# Reading the interface between a nanobody and a phage tail assembly protein

The target is a phage tail assembly protein from Shinella, possibly a single domain of it. Its binding site combines helices bearing aromatic and small nonpolar side chains, a connecting loop, and an acidic stretch near the C-terminus.

Target sequence: MATETIAFSRKVEYGDQTFTAITLREMEAGDYFDAAALVRENASRAELEAQVAAICADVPFALIRKLRPADIVKVSRWYDRQWEGEKSEGDGDDVEDPSTAGAAGQPS

Starting binder, a 115-residue nanobody: EVQLVESGGGLVQAGESLRLSCAASGSLLGLISTGWYRQPPGKQREGVAAILSNGAIIYAESVKGRFAISKANAKNTVYLQMNSLRPEDTAVYYCKVLLEHGSYWGQGTQVTVSS

Here is the predicted structure of the unmutated complex.
């Protein structure tokens, strides 16, 4: 199982603990689904990435929110790498119903 | 602001197929992902399949090889083709759309698979 360690540009205090790095395991589909279900109504893409990272590092989401921008960029880059090899040529392309080909076709 | 309407659920026998549809109305500006979750009887809602705007498609391990997610952007519709259905696939299936500025769920459609 591959892991990646992100060393922080400065130490981060959370509760009575101090963190200088997190170690992220490889993302699984379930981690994405769990994170996406937790994203709040007004959340940004950055919240999604942070939720996934928190799950994969087994740390509180609130810790990720305390990182400096430079370290958040490292998390975002890690997140993007999790999708390498998952992007399929042509997969997820529009599916056209054969019965609706052309304007004269029957809609489905 | 976005409304999602699922359809295609029903009662089927193990081994049969169903195709679910989720039609979206409203603006999908800032789309991050469209996908399906399900809630089996007496259990927590769990992820099933998703298409992400970055081109990725993911599936829960339990449905890989049996389910296929697809979309028709001209109709603002996402589909879930469910083949080789098993009794453990029995659940209420929900469509979910995640946008940069909001998250939306459909009303759910019941799928019941009898042995």
């Amino acid at each position: 199982m591959a892991t990646e360690t992100i060393a922080f540009s400065r130490k981060v205090e959370y509760g009575d603990q101090t963190f200088t790095a997190i170690t992220l395991r490889e993302m699984e589909a379930g981690d994405y689904f769990d994170a996406a279900a937790l994203v709040r109504e007004n959340a940004s893409r950055a919240e999604l990435e942070a939720q996934v990272a928190a799950i994969c590092a087994d740390v509180p989401f609130a810790l990720i929110r305390k990182l400096r921008p430079a370290d958040i960029v490292k998390v975002s880059r890690w997140y993007d790498r999790q999708w390498e090899g998952e992007k399929s040529e042509g997969d997820g392309d529009d599916v056209e119903d054969p019965s609706t080909a052309g304007a004269a076709g029957q809609p489905s | 602001e976005v409304q999602l309407v699922e359809s295609g659920g029903g009662l089927v026998q193990a081994g049969e197929s169903l195709r679910l549809s989720c039609a979206a109305s409203g603006s999908l500006l800032g789309l991050i992902s469209t996908g399906w979750y399900r809630q089996p009887p007496g259990k927590q809602r769990e992820g099933v399949a998703a298409i992400l705007s970055n081109g990725a498609i993911i599936y829960a391990e339990s449905v890989k090889g049996r389910f296929a997610i697809s979309k028709a952007n001209a109709k603002n519709t996402v589909y879930l083709q469910m083949n080789s259905l098993r009794p453990e696939d029995t659940a209420v299936y929900y469509c979910k759309v995640l946008l940069e500025h909001g998250s939306y769920w459909g009303q759910g459609t019941q799928v019941t698979v009898s042995s």

Residues are numbered sequentially along each chain, not by an antibody scheme. All structures and binding outcomes here are computed estimates, plausible but not measured.

## 1. L98I

In the binder's CDR3, L98 rests against target V39 and L48. Does L98I make the nanobody bind better?

Prediction: Yes, modelled binding goes up, and this becomes the working design. I98 lies against target A36 and V39, and binder K96 gains a hydrogen bond to the target A37 backbone, although binder E100 and G102 lose hydrogen bonds. Isoleucine branches closer to the backbone and may fit this nonpolar patch more snugly.

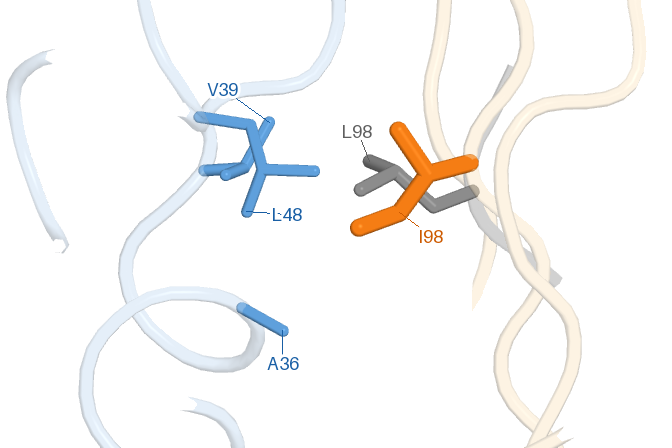
L98I beside target A36, V39 and L48, with the old side chain gray, the new one orange and target residues blue. Here and below, any dashes link polar atoms that lie close in one sampled model; the discussion ignores those that don't recur across predictions.

## 2. S33E, H101Q and S103T

Binder S33 in CDR1 hydrogen-bonds to target Y32. In CDR3, H101 grazes target E41 to A43, and S103 bonds to the backbone of target V39 to E41. Are S33E, H101Q and S103T likely to strengthen binding?

Prediction: No, they probably weaken it greatly. No reliable bound arrangement emerges. Glutamate may be too large for the space beside target Y32, but the substitutions cannot be judged separately.

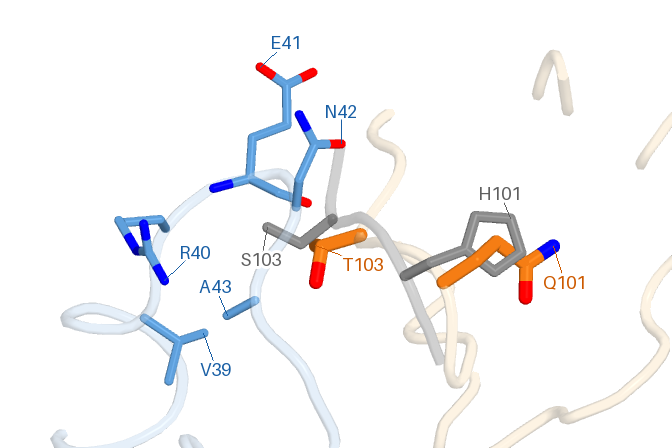
S103T and H101Q along target V39 to A43.

## 3. K96R

Binder K96 in CDR3 hydrogen-bonds to the backbone of target A36, A37 and V39. Does K96R make this a weaker binder?

Prediction: Yes, a much weaker one is expected. R96 keeps only the bond to A36, and binder Y37 loses contacts with target F33 and A37. In these surroundings, arginine's broader tip seems to fit poorly among the backbone carbonyls.

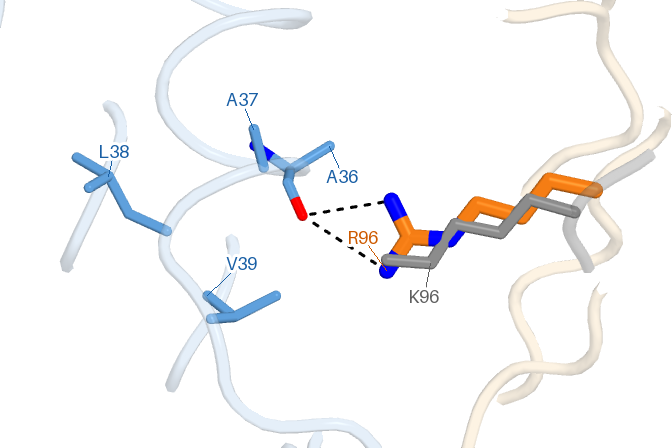
K96R with target A36 to V39.

## 4. L52S

In CDR2, binder L52 leans on the rings of target Y32 and W83. Should L52S be considered a gain-of-binding substitution?

Prediction: No, it brings a large computed loss. The binder shifts, and S52 touches W83 but no longer packs against Y32. Made alone, this substitution apparently gives up nonpolar contact without enough in return.

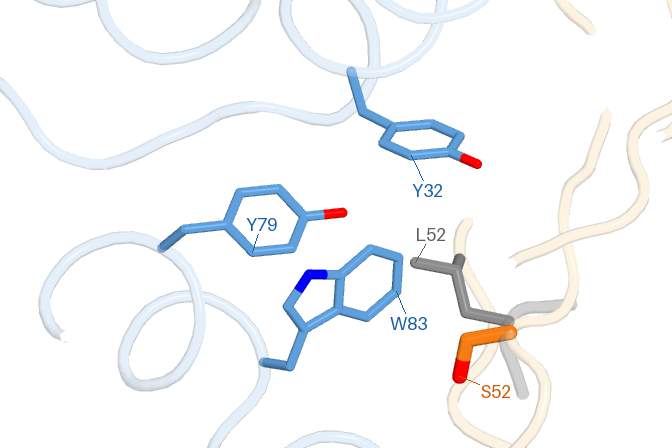
L52S near target Y32, Y79 and W83.

## 5. I98V

Binder I98 sits against target A36 and V39. Does I98V improve binding?

Prediction: No, modelled binding is far worse, and the nanobody cannot be placed with confidence. Valine is a carbon smaller than either isoleucine or leucine, so it may leave this patch underfilled.

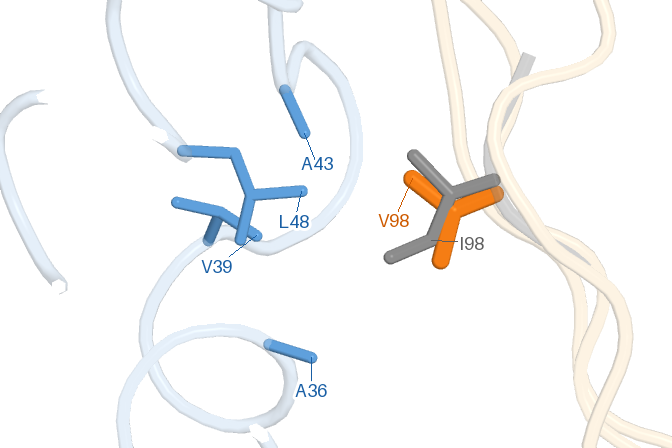
I98V among target A36, V39, A43 and L48.

## 6. E100Y

Binder E100 in CDR3 lies against target R45 and forms a salt bridge with it. Is E100Y likely to strengthen binding?

Prediction: No, it probably weakens it. Y100 makes a backbone-to-backbone hydrogen bond with R45, and the binder framework gains contacts with target D94 and V95. These seem not to repay the loss of the charge pair.

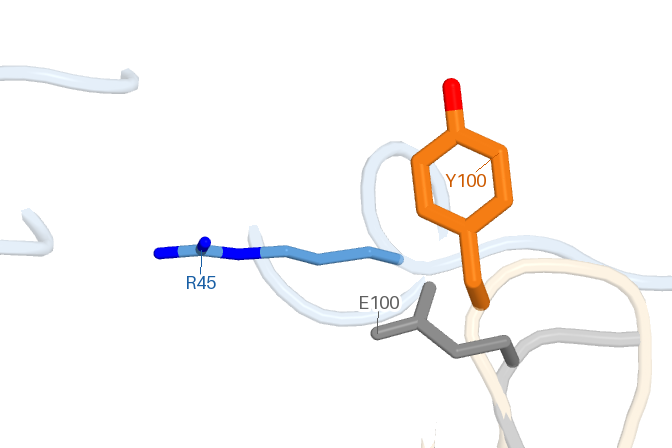
E100Y next to target R45.

## 7. I98N

The working design still has I98 contacting target A36 and V39. Would I98N leave it a weaker binder?

Prediction: Yes, far weaker in the model, with no dependable complex. Asparagine's amide needs hydrogen-bond partners, which these nonpolar side chains cannot supply, so burying it is probably costly.

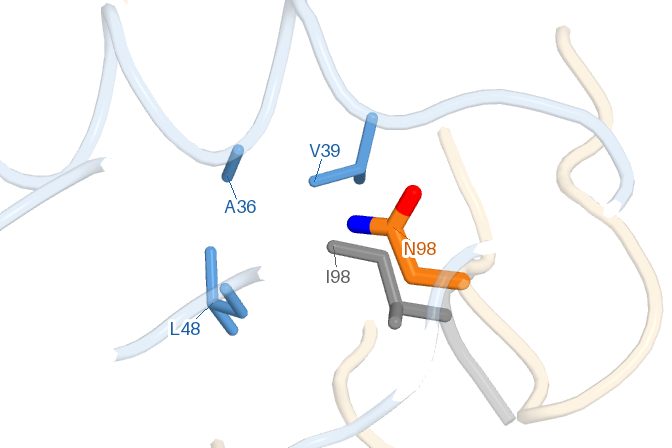
I98N with target A36, V39 and L48.

## 8. S33T, Y59A and G102K

Binder S33 bonds to target Y32, while Y59 in CDR2 brushes target A29 and F33, and G102 in CDR3 skims target E41 and A43. Do S33T, Y59A and G102K make a gain-of-binding design?

Prediction: No, expected binding falls sharply. The binder's placement is too uncertain for contacts to explain why, though added bulk at position 33 or 102 could be involved.

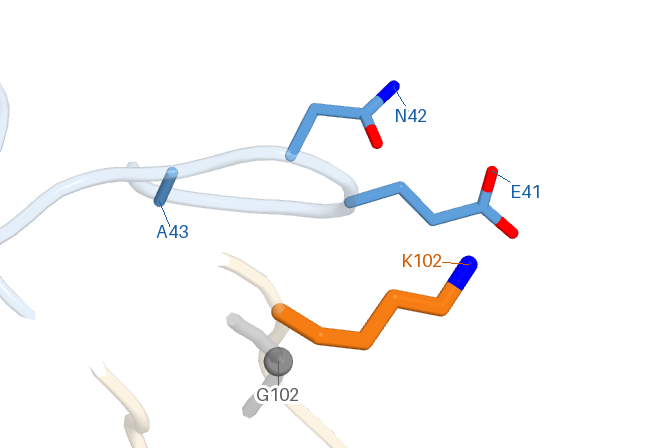
G102K beside target E41, N42 and A43.

## 9. L52F, Y59N and L99D

Binder L52 presses on target Y32 and W83. Binder Y59 lightly meets target A29 and F33, and L99 in CDR3 just reaches target A43. Do L52F, Y59N and L99D give better binding?

Prediction: No, computed binding is much worse, with no convincing docked arrangement. Phenylalanine might crowd the target's rings, or aspartate might be unwelcome near this acidic protein, but neither effect is isolated.

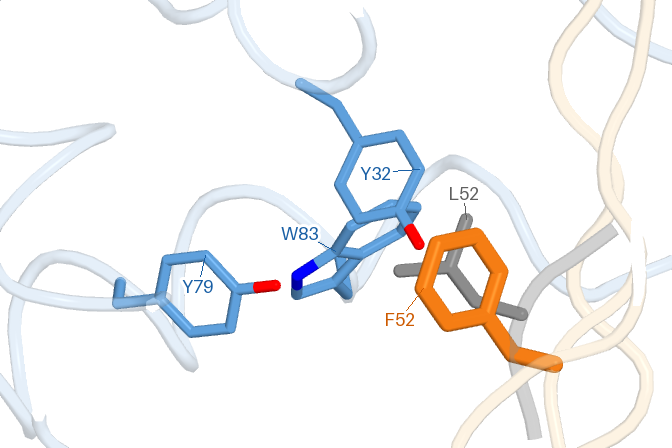
L52F with target Y32, Y79 and W83.

## 10. S103Y

Binder S103 hydrogen-bonds along the target backbone at V39, R40 and E41. Is S103Y likely to tighten binding?

Prediction: No, it probably weakens it severely. The modelled binder finds no well-defined position. Serine lies close against the target loop, where there may be no room for a tyrosine ring.

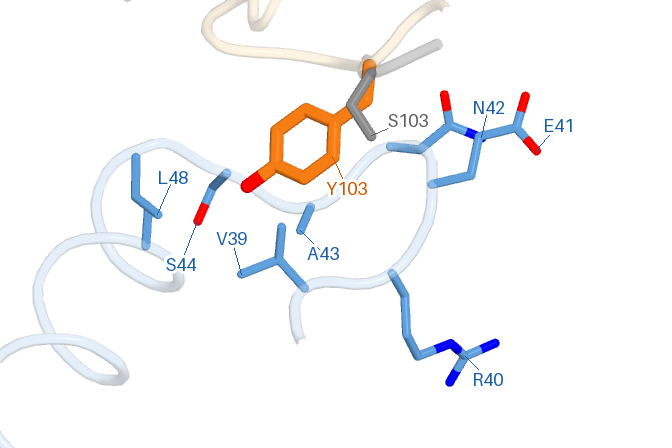
S103Y with target V39 to S44 and L48.

## 11. A56P

Binder A56 in CDR2 contacts target W83 and E86. Does A56P make the nanobody a weaker binder?

Prediction: Yes, it is expected to be weaker. P56 stays against W83 but loses E86, and binder Y79 parts from target P98. Proline's rigid backbone may restrict how the CDR2 turn settles.

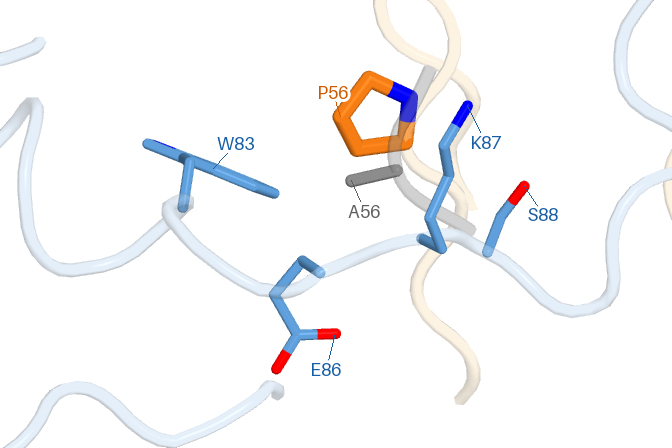
A56P near target W83, E86, K87 and S88.

## 12. L52T, N54W and A56W

In the binder's CDR2, L52 meets target Y32 and W83, N54 meets target K87, and A56 meets target W83 and E86. Should L52T with N54W and A56W count as a gain-of-binding design?

Prediction: No, it loses a great deal of predicted binding, and no trustworthy complex forms. Two tryptophans may overload this short turn, while threonine offers less nonpolar surface than leucine.

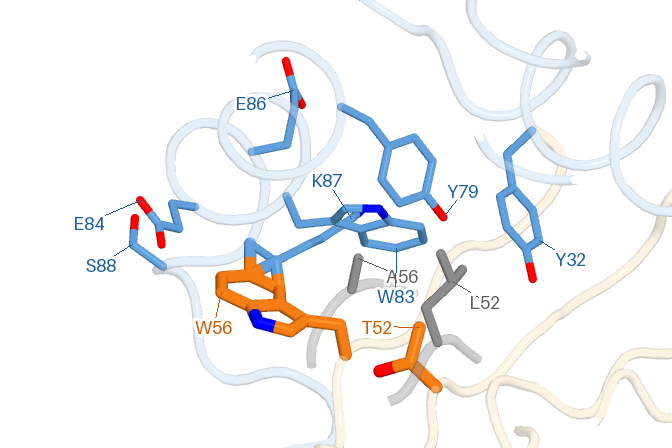
A56W and L52T with target residues including Y32, W83 and E86.

## 13. N54S, A56D and S103T

Binder N54 touches target K87, binder A56 touches target W83 and E86, and binder S103 bonds to the backbone of target V39 to E41. Do N54S, A56D and S103T improve binding?

Prediction: No, modelled binding drops steeply, leaving the binder's position unresolved. D56 might repel target E86. S103T also appears in the poorly faring design 2, but never alone, so its role stays uncertain.

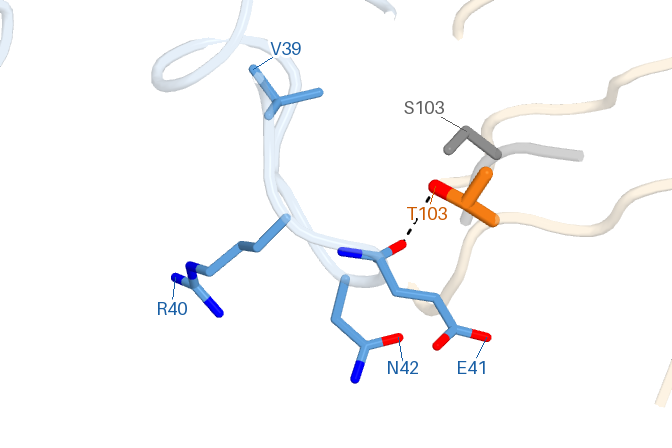
S103T alongside target V39 to N42.

## 14. L52S, G55K and A56G

Binder L52 rests on target Y32 and W83. Nearby in CDR2, G55 grazes target E86 and K87, and A56 contacts target W83 and E86. Are L52S, G55K and A56G likely to strengthen binding?

Prediction: Yes, likely, and all three join L98I in the working design. The binder shifts, and S52 now hydrogen-bonds to Y32 while touching both rings. K55 lies against W83 and forms a salt bridge with target D80, G56 makes only faint contact, and binder E100 loses its salt bridge to target R45.

Since L52S alone fares badly, one or both companions must matter. Plausibly lysine replaces lost packing while glycine lets the turn adjust.

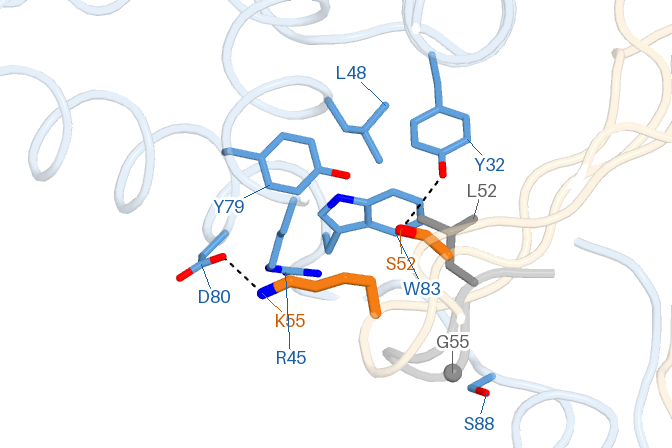
L52S and G55K with target residues including Y32, D80 and W83.

## 15. K96Q

Binder K96 touches target A37 and bonds to the backbone of target A36, A37 and V39. Does K96Q make the new working design a weaker binder?

Prediction: Yes, computed binding weakens. Q96 bonds only to A36, and binder Y37 and S103 also lose hydrogen bonds to the target backbone. A shorter, neutral side chain probably engages the clustered carbonyls less well.

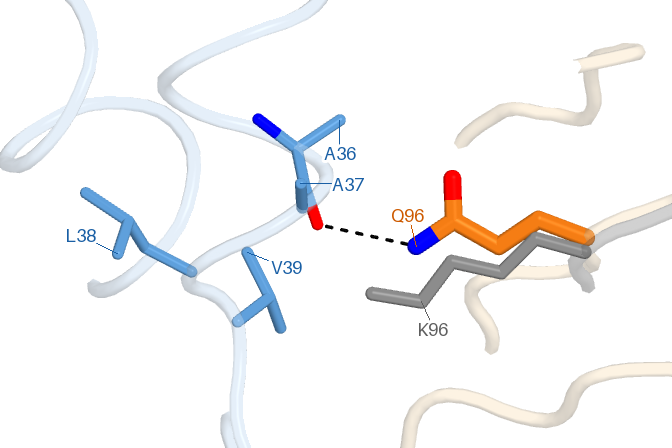
K96Q beside target A36 to V39.

## 16. S52T

Binder S52 nestles against target Y32 and W83, hydrogen-bonding to Y32. Should S52T be considered a gain-of-binding substitution?

Prediction: No, the expected loss is large. T52 still touches both rings but lacks the hydrogen bond, and new contacts between binder N73 and target D94 do not compensate. The extra methyl group may turn the hydroxyl away from its partner.

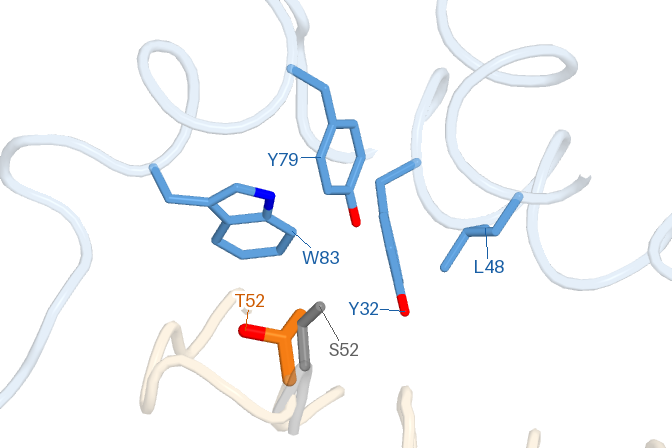
S52T among target Y32, L48, Y79 and W83.

## 17. K96R, L99I and S103A

In the binder's CDR3, K96 bonds to the backbone of target A36, A37 and V39, L99 skims target A43, and S103 bonds to the backbone of target V39 and R40. Do K96R, L99I and S103A make the nanobody bind better?

Prediction: Yes, modelled binding rises, and all three enter the working design. R96 preserves lysine's hydrogen bonds, I99 remains peripheral, and A103 trades serine's bonds for packing against V39.

The contrast with design 3 suggests that arginine depends on its surroundings. The smaller A103 may make room for it, but I99 or the altered CDR2 could also be responsible.

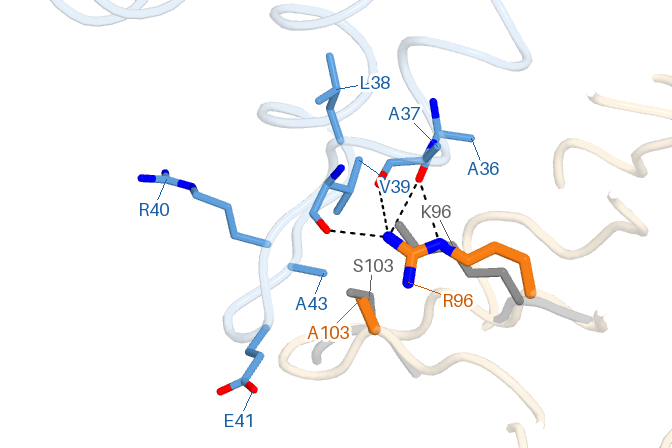
K96R and S103A with target A36 to E41 and A43.

## 18. I32L, A50S and G56R

Binder I32 in CDR1 contacts target S44, R45 and L48. In CDR2, A50 sits against target Y32 and F33, and G56 brushes target W83. Are I32L, A50S and G56R likely to strengthen binding?

Prediction: No, they probably weaken it greatly, so none is kept. L32 loses target L48, while S50 retains its neighbors. R56 lies on W83 and bonds to its backbone, but binder K55 loses target D80 and W83, and binder S52 loses its bond to Y32. Arginine may displace lysine, though the other substitutions could share the cost.

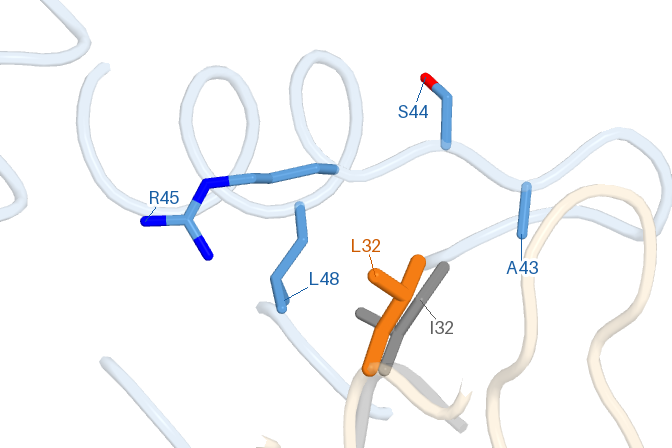
I32L near target A43, S44, R45 and L48.

## What the target wants from a binder

The best overall is design 17, which carries L52S, G55K, A56G, K96R, L98I, L99I and S103A. It is predicted to bind far better than the starting nanobody, with a confidently modelled interface.

Final sequence: EVQLVESGGGLVQAGESLRLSCAASGSLLGLISTGWYRQPPGKQREGVAAISSNKGIIYAESVKGRFAISKANAKNTVYLQMNSLRPEDTAVYYCRVIIEHGAYWGQGTQVTVSS

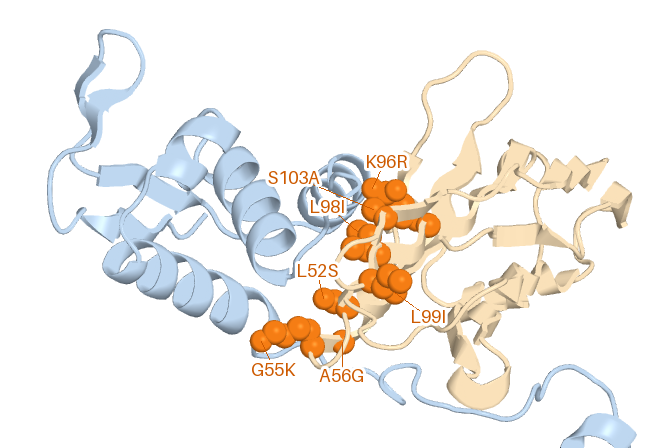
The whole final complex, with the target pale blue, the binder pale orange and side chains that differ from the start as orange spheres.

Around target Y32, F33 and W83, the predictions favor packing from binder Y37, A50 and I58, with small hydroxyl side chains at binder positions 33 and 52 bonding to Y32. Serine at 52 is favored in combination with a flexible G56 and with K55, which reaches target W83 and D80.

Along target A36 to V39, they favor isoleucine at binder position 98 and a long, positive hydrogen-bond donor at 96. That donor can be lysine, or arginine in the company of I99, a small A103 and the revised CDR2. Binder I32 covers target R45 and L48, while framework R19 and K71 pair with target D97 and D93 in the acidic stretch.

The predictions disfavor smaller or polar residues at binder position 98, glutamine at 96, threonine at 52, proline at 56, and tyrosine at 100 or 103. They also argue for judging neighbors together, since L52S and K96R each lower computed binding sharply when made alone, yet both belong to the best design.